# Minibinder variants against a Streptomyces acylphosphatase

This site on a Streptomyces acylphosphatase posed two chemical problems at once. An exposed strand edge offered backbone groups to be paired by hydrogen bonds, while the helix beside it presented a mix of nonpolar side chains and charged arginines. All structures and outcomes described here were computed, and none was measured experimentally.

Target sequence: MPIQRHVHVRGLVQGVYYRDTCRQLAEESGVTGWVRNLHNGDVEAVFEGASSKVARLVRWAAAGPGAAEVTGCTVAPEEPEGHGDFRILPDARPAQPPA

Starting binder sequence: HALTFEEIREDLLKNYKMDISMRKTKEAIIISFLVKGKIIEFSEKGPVDSEVLAQVAIGQIEKQLGMKIEEADPEYYQRILEGLKELIEKQ

Backbone model:
Amino acid sequence: MPIQRHVHVRGLVQGVYYRDTCRQLAEESGVTGWVRNLHNGDVEAVFEGASSKVARLVRWAAAGPGAAEVTGCTVAPEEPEGHGDFRILPDARPAQPPA
Amino acid sequence: HALTFEEIREDLLKNYKMDISMRKTKEAIIISFLVKGKIIEFSEKGPVDSEVLAQVAIGQIEKQLGMKIEEADPEYYQRILEGLKELIEKQ
Repeated sequence: MPIQRHVHVRGLVQGVYYRDTCRQLAEESGVTGWVRNLHNGDVEAVFEGASSKVARLVRWAAAGPGAAEVTGCTVAPEEPEGHGDFRILPDARPAQPPA
Repeated sequence: HALTFEEIREDLLKNYKMDISMRKTKEAIIISFLVKGKIIEFSEKGPVDSEVLAQVAIGQIEKQLGMKIEEADPEYYQRILEGLKELIEKQ
């Protein structure tokens, strides 16, 4: 019955304690998955868990911590993967669109 | 009783200088806010969960107001939440 959501957050979202705050909130609510910085300055996350808890974390993620300036956020459904904890992952490149 | 989209938009414009719009594409429903000359855009791809997208919109409103609406005025919170969900479901 868990759901999973992929979240891509754009704006001034790095260097503002986004990932640490995200992990803390996920752990407090029993949401698993991960969050990471992208090399283009964005943040990417996956949240898995109870639908009400995931929805609230997505709401927070779209706003960010107080120092963040979110300019856009895209949410997409995914099949649950069975994440066992919540982690901060190494920085990554964003997915490239086909040329 | 839910607020209509027009009531929500008028309230945000009048009291907070914030405009809200919503559109549907083949891939997503998109909510946009115009705040202080800047556009902030949210989208949900695939089958839209009206609760998730409405909650995201409320979170953005709360950030701009600097307050938690549900705690400050639970009756208004329910009216705006239901109004946003109804609008989203009609897209």

In the starting model, the binder's third strand ran along the target's edge, with binder Glu41, Ser43 and Lys45 making backbone hydrogen bonds to target Thr71, Cys73 and Val75. The binder's second helix lay against the target helix.

## Val52 to Met

Changing binder Val52 to Met left predicted binding essentially unchanged. Valine, in the second helix, rested on target Ala55, and methionine also reached target Arg5, Val54 and Val58. The wider reach brought no evident benefit, so valine stayed.

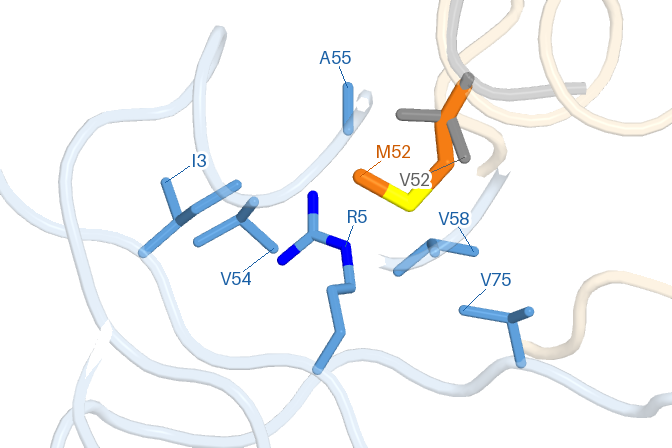
Val52 to Met, with the old side chain in gray, the new one in orange and target residues, including Arg5, Val54, Ala55 and Val58, in blue. The close-ups each come from a single predicted structure, whose polar contacts are dashed; a bond that most other predictions lack is treated as absent in the text.

## Gln55 to Met

The Gln55 to Met variant scored level with the start. In the second helix, glutamine hydrogen-bonded to target Arg59. Methionine gave up that bond and lay against target Ala55, Arg56 and Arg59, while binder Glu70 gained a salt bridge to the same Arg59. These changes may have cancelled out, and the edit was dropped.

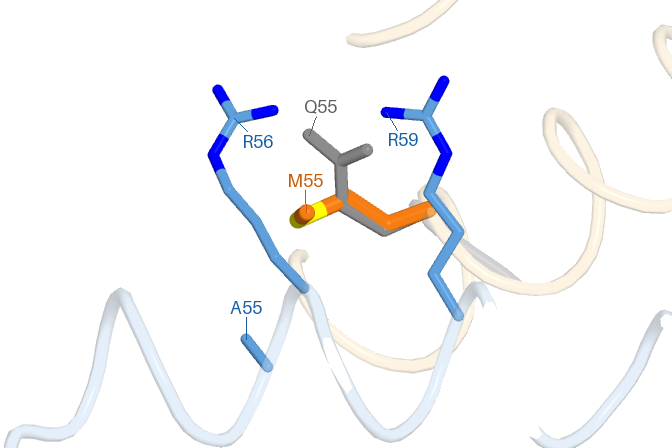
Gln55 to Met beside target Ala55, Arg56 and Arg59.

## Glu41 to Arg

Glu41 to Arg made no appreciable difference to predicted affinity. Both residues paired with target Thr71 and Cys73 through the backbone, which probably explained why the binder strand tolerated a charge reversal. Binder Gln60 gained a hydrogen bond to the backbone of target Ala62, but the start remained the best design so far.

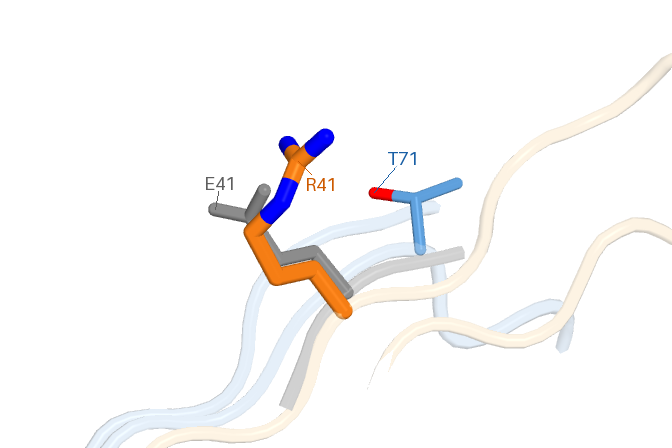
Glu41 to Arg beside target Thr71.

## Lys63 to Val

With Lys63 to Val, the binder came out about even in the prediction. This second-helix lysine hydrogen-bonded to the backbone of target Ala63 and Ala68, whereas valine kept only the packing against Ala63. The contacts did not explain why losing those bonds cost so little. Lysine was retained.

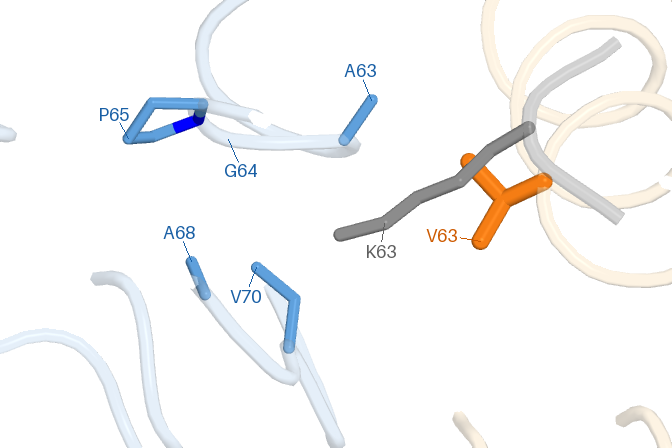
Lys63 to Val near target Ala63, Pro65 and Ala68.

## Val56 to Phe

Val56 to Phe scored far below the start and was discarded. Valine, on the second helix, sat against target Val58 and Ala62. With phenylalanine, the binder could not be placed reliably on the target, suggesting that the ring was too bulky for the space between the helices.

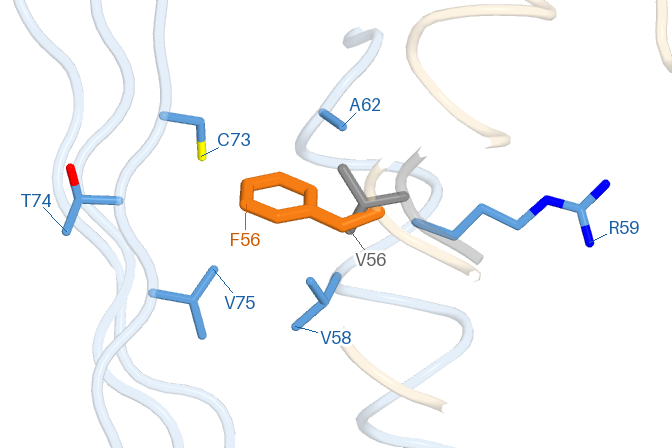
Val56 to Phe among target Val58, Ala62, Cys73 and Val75.

## Ile39 to Tyr

Predicted binding was about the same after Ile39 to Tyr. Both side chains on the binder's third strand only grazed target Thr71, so the aromatic ring apparently had little to engage. Isoleucine stayed.

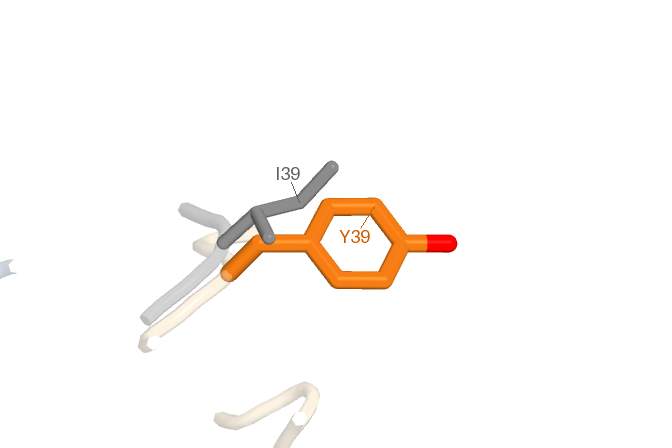
Ile39 to Tyr, with no target residue close enough to be drawn.

## Lys38 to Tyr

Lys38 to Tyr was expected to reduce affinity and was not kept. The third-strand lysine lightly touched target Glu69, while tyrosine found no consistent partner. Removing a positive charge near that carboxylate may have cost a useful attraction.

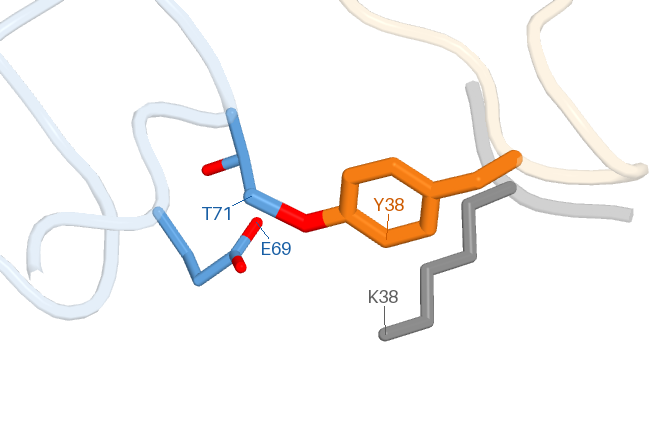
Lys38 to Tyr near target Glu69 and Thr71.

## Gly46 to Thr

Gly46 to Thr scored far above the start and became the best design so far. Glycine, in the loop after the third strand, had no lasting target contact, and threonine merely brushed target Pro77. Nearby, however, binder Glu44 gained a salt bridge to target Arg5, binder Pro47 settled on target Pro77, and binder Phe42 reached target Val70. Replacing a flexible glycine plausibly steadied this segment and positioned its neighbours.

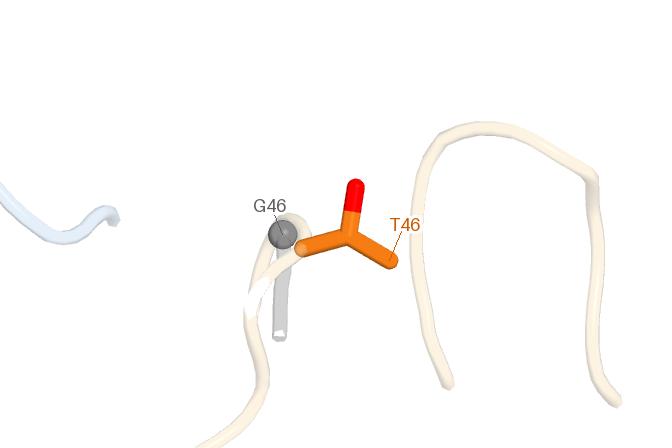
Gly46 to Thr, with no target residue within drawing range.

## Ser43 to Phe

Added to the Thr46 design, Ser43 to Phe came out behind in the prediction. Strand pairing survived, but serine's hydrogen bond to target Thr74 gave way to ring packing. Although binder Val52 and Val56 gained contact with target Val58, binder Phe42 lost target Val70, and binder Lys63 lost hydrogen bonds to the backbone of target Pro65 and Gly66. The ring may have shifted the binder, and serine was kept.

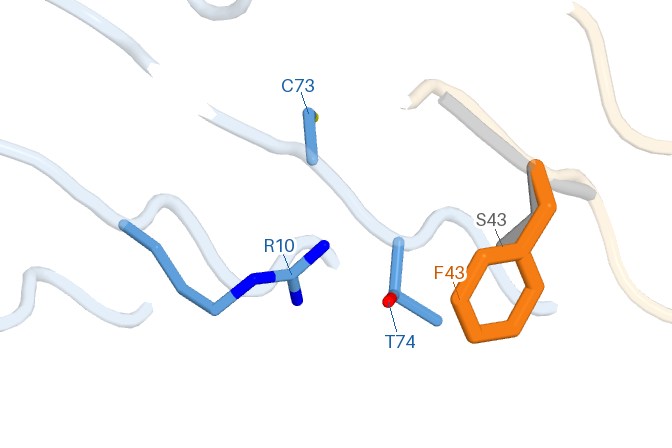
Ser43 to Phe with target Arg10, Cys73 and Thr74.

## Phe42 to Trp

The Phe42 to Trp variant was expected to be a much weaker binder and was set aside. Phenylalanine projected from the third strand onto target Ala62, Val70, Gly72 and Cys73. Tryptophan yielded no trustworthy model of the complex, probably because its larger ring system could not fit there.

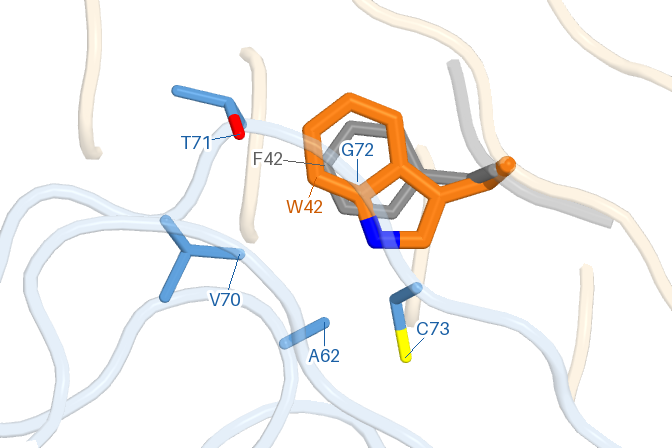
Phe42 to Trp facing target Ala62, Val70, Gly72 and Cys73.

## Phe42 to Val

Phe42 to Val greatly improved predicted binding and was carried forward with Thr46. Of the ring's contacts, valine kept only a light touch on target Cys73. Binder Val56 moved from target Ala62 to Val58, and binder Val52 lost target Ala55. These contacts alone did not explain the gain. A small, branched residue that favors strands may have let the two backbones meet with less strain.

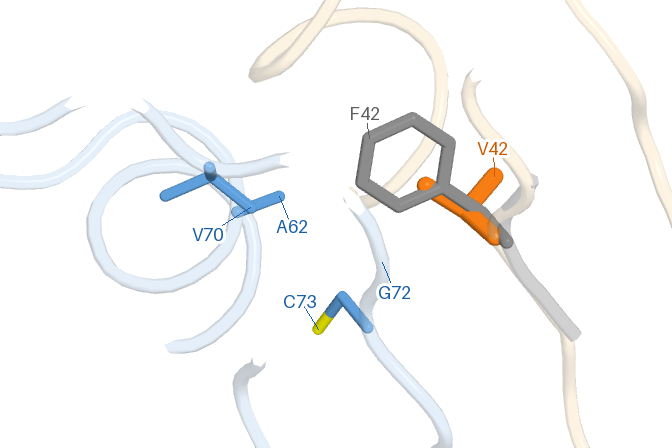
Phe42 to Val facing target Ala62, Val70, Gly72 and Cys73.

## Gly59 to Phe

Gly59 to Phe fell far behind the best design so far in the prediction and was rejected. This second-helix glycine skimmed target Arg59, Ala62 and Ala63, while phenylalanine pressed against target Arg59, Trp60 and Ala63. Binder Gln55 and Ile58 lost their packing on target Ala55 and Arg59, respectively, and binder Lys63 lost its bond to the backbone of target Gly66. The ring likely wedged the helices apart.

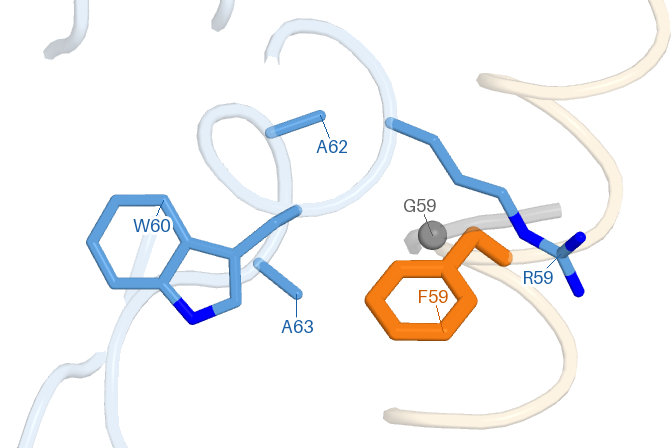
Binder Gly59 to Phe opposite target Arg59, Trp60, Ala62 and Ala63.

## Val56 to Ala

Val56 to Ala was expected to enhance affinity, and it joined Thr46 and Val42 in the best design so far. Valine had leaned on target Val58, whereas alanine made only glancing contact with target Val58, Arg59 and Ala62. Binder Val52 now packed against target Ala55 and Val58. Less bulk seemingly let the helices settle together, consistent with the poor result for phenylalanine here.

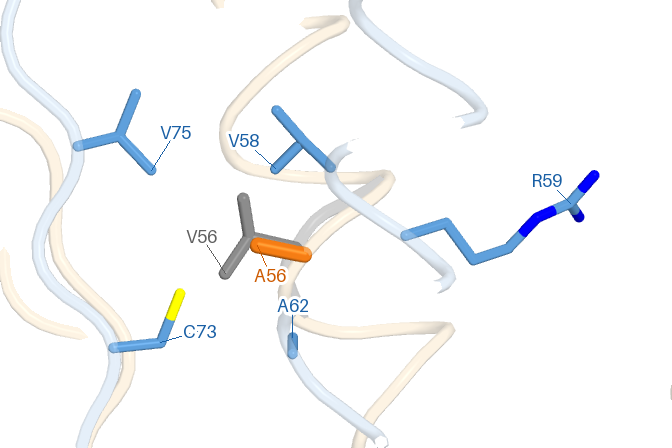
Val56 to Ala near target Val58, Arg59 and Ala62.

## Lys17 to Gly

Lys17 to Gly scored on a par with the best design so far and was not adopted. Neither residue in this binder loop made a persistent target contact, so the interface presumably had little to gain or lose.

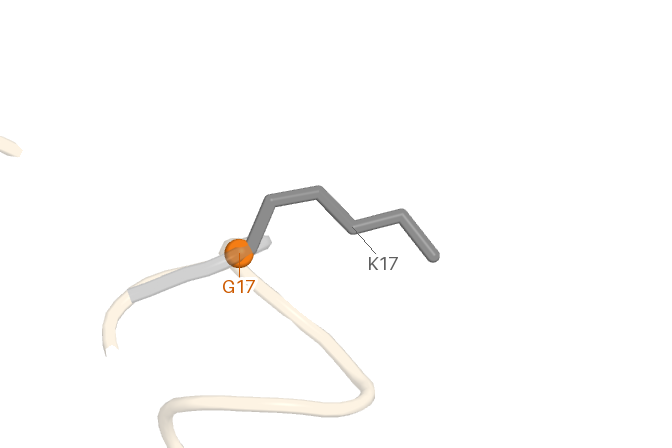
Lys17 to Gly, with no target residue near enough to show.

## Thr46 to Lys

Predicted affinity held steady with Thr46 to Lys, and threonine stayed. Both loop residues only brushed target Pro77. Their similar performance suggested that the earlier gain came from replacing glycine more than from threonine's particular chemistry.

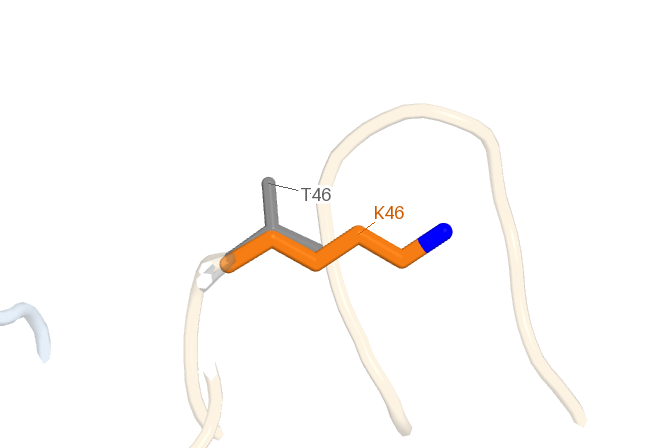
Thr46 to Lys, with no target residue close enough to appear.

## Glu41 to Thr

Glu41 to Thr came out neither ahead nor behind in the prediction and was not kept. Like arginine earlier, threonine preserved the backbone hydrogen bonds to target Thr71 and Cys73, again suggesting that this strand position worked through its main chain.

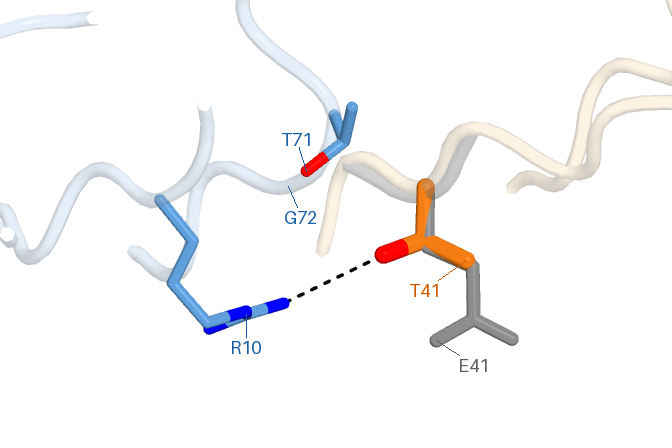
Glu41 to Thr beside target Arg10, Thr71 and Gly72.

## Gly46 to Thr, Phe42 to Val and Val56 to Ala together

The best design overall carried these three edits. It scored far above the start, and its interface was predicted with confidence.

Final binder sequence: HALTFEEIREDLLKNYKMDISMRKTKEAIIISFLVKGKIIEVSEKTPVDSEVLAQAAIGQIEKQLGMKIEEADPEYYQRILEGLKELIEKQ

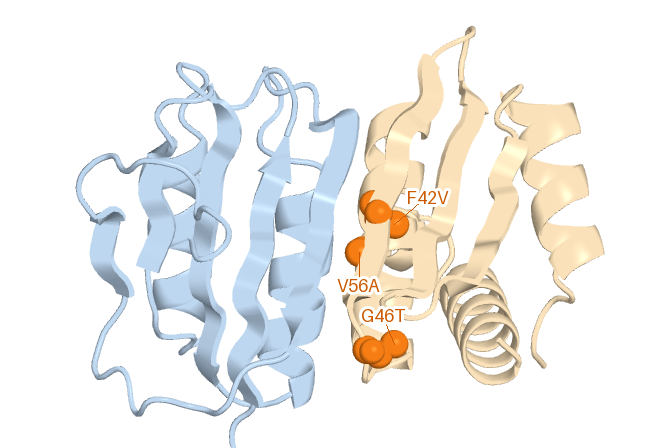
The final complex, with the target in pale blue, the binder in pale orange and the side chains that differ from the start as orange spheres.

## What the predictions favored

The modelled interface rested on binder positions 41, 43 and 45 pairing with the target's strand edge. Position 41 accepted varied polar side chains, while at 43 a serine bonded to target Thr74 was preferred to phenylalanine. Complementary charges surrounded this pairing: binder Lys38 met target Glu69, binder Glu44 and Asp49 met target Arg5, and binder Glu70 met target Arg56 and Arg59. Of these, only Lys38 was varied, and tyrosine served less well. Binder Val52, Gln55 and Lys63 also engaged the target helix, though each tolerated the replacement tried.

Above all, the predictions favored a residue other than glycine at binder position 46 and small side chains where the proteins came closest, namely valine at 42, alanine at 56 and glycine at 59. They argued against aromatic bulk at those three positions, even where a ring made more contact with the target.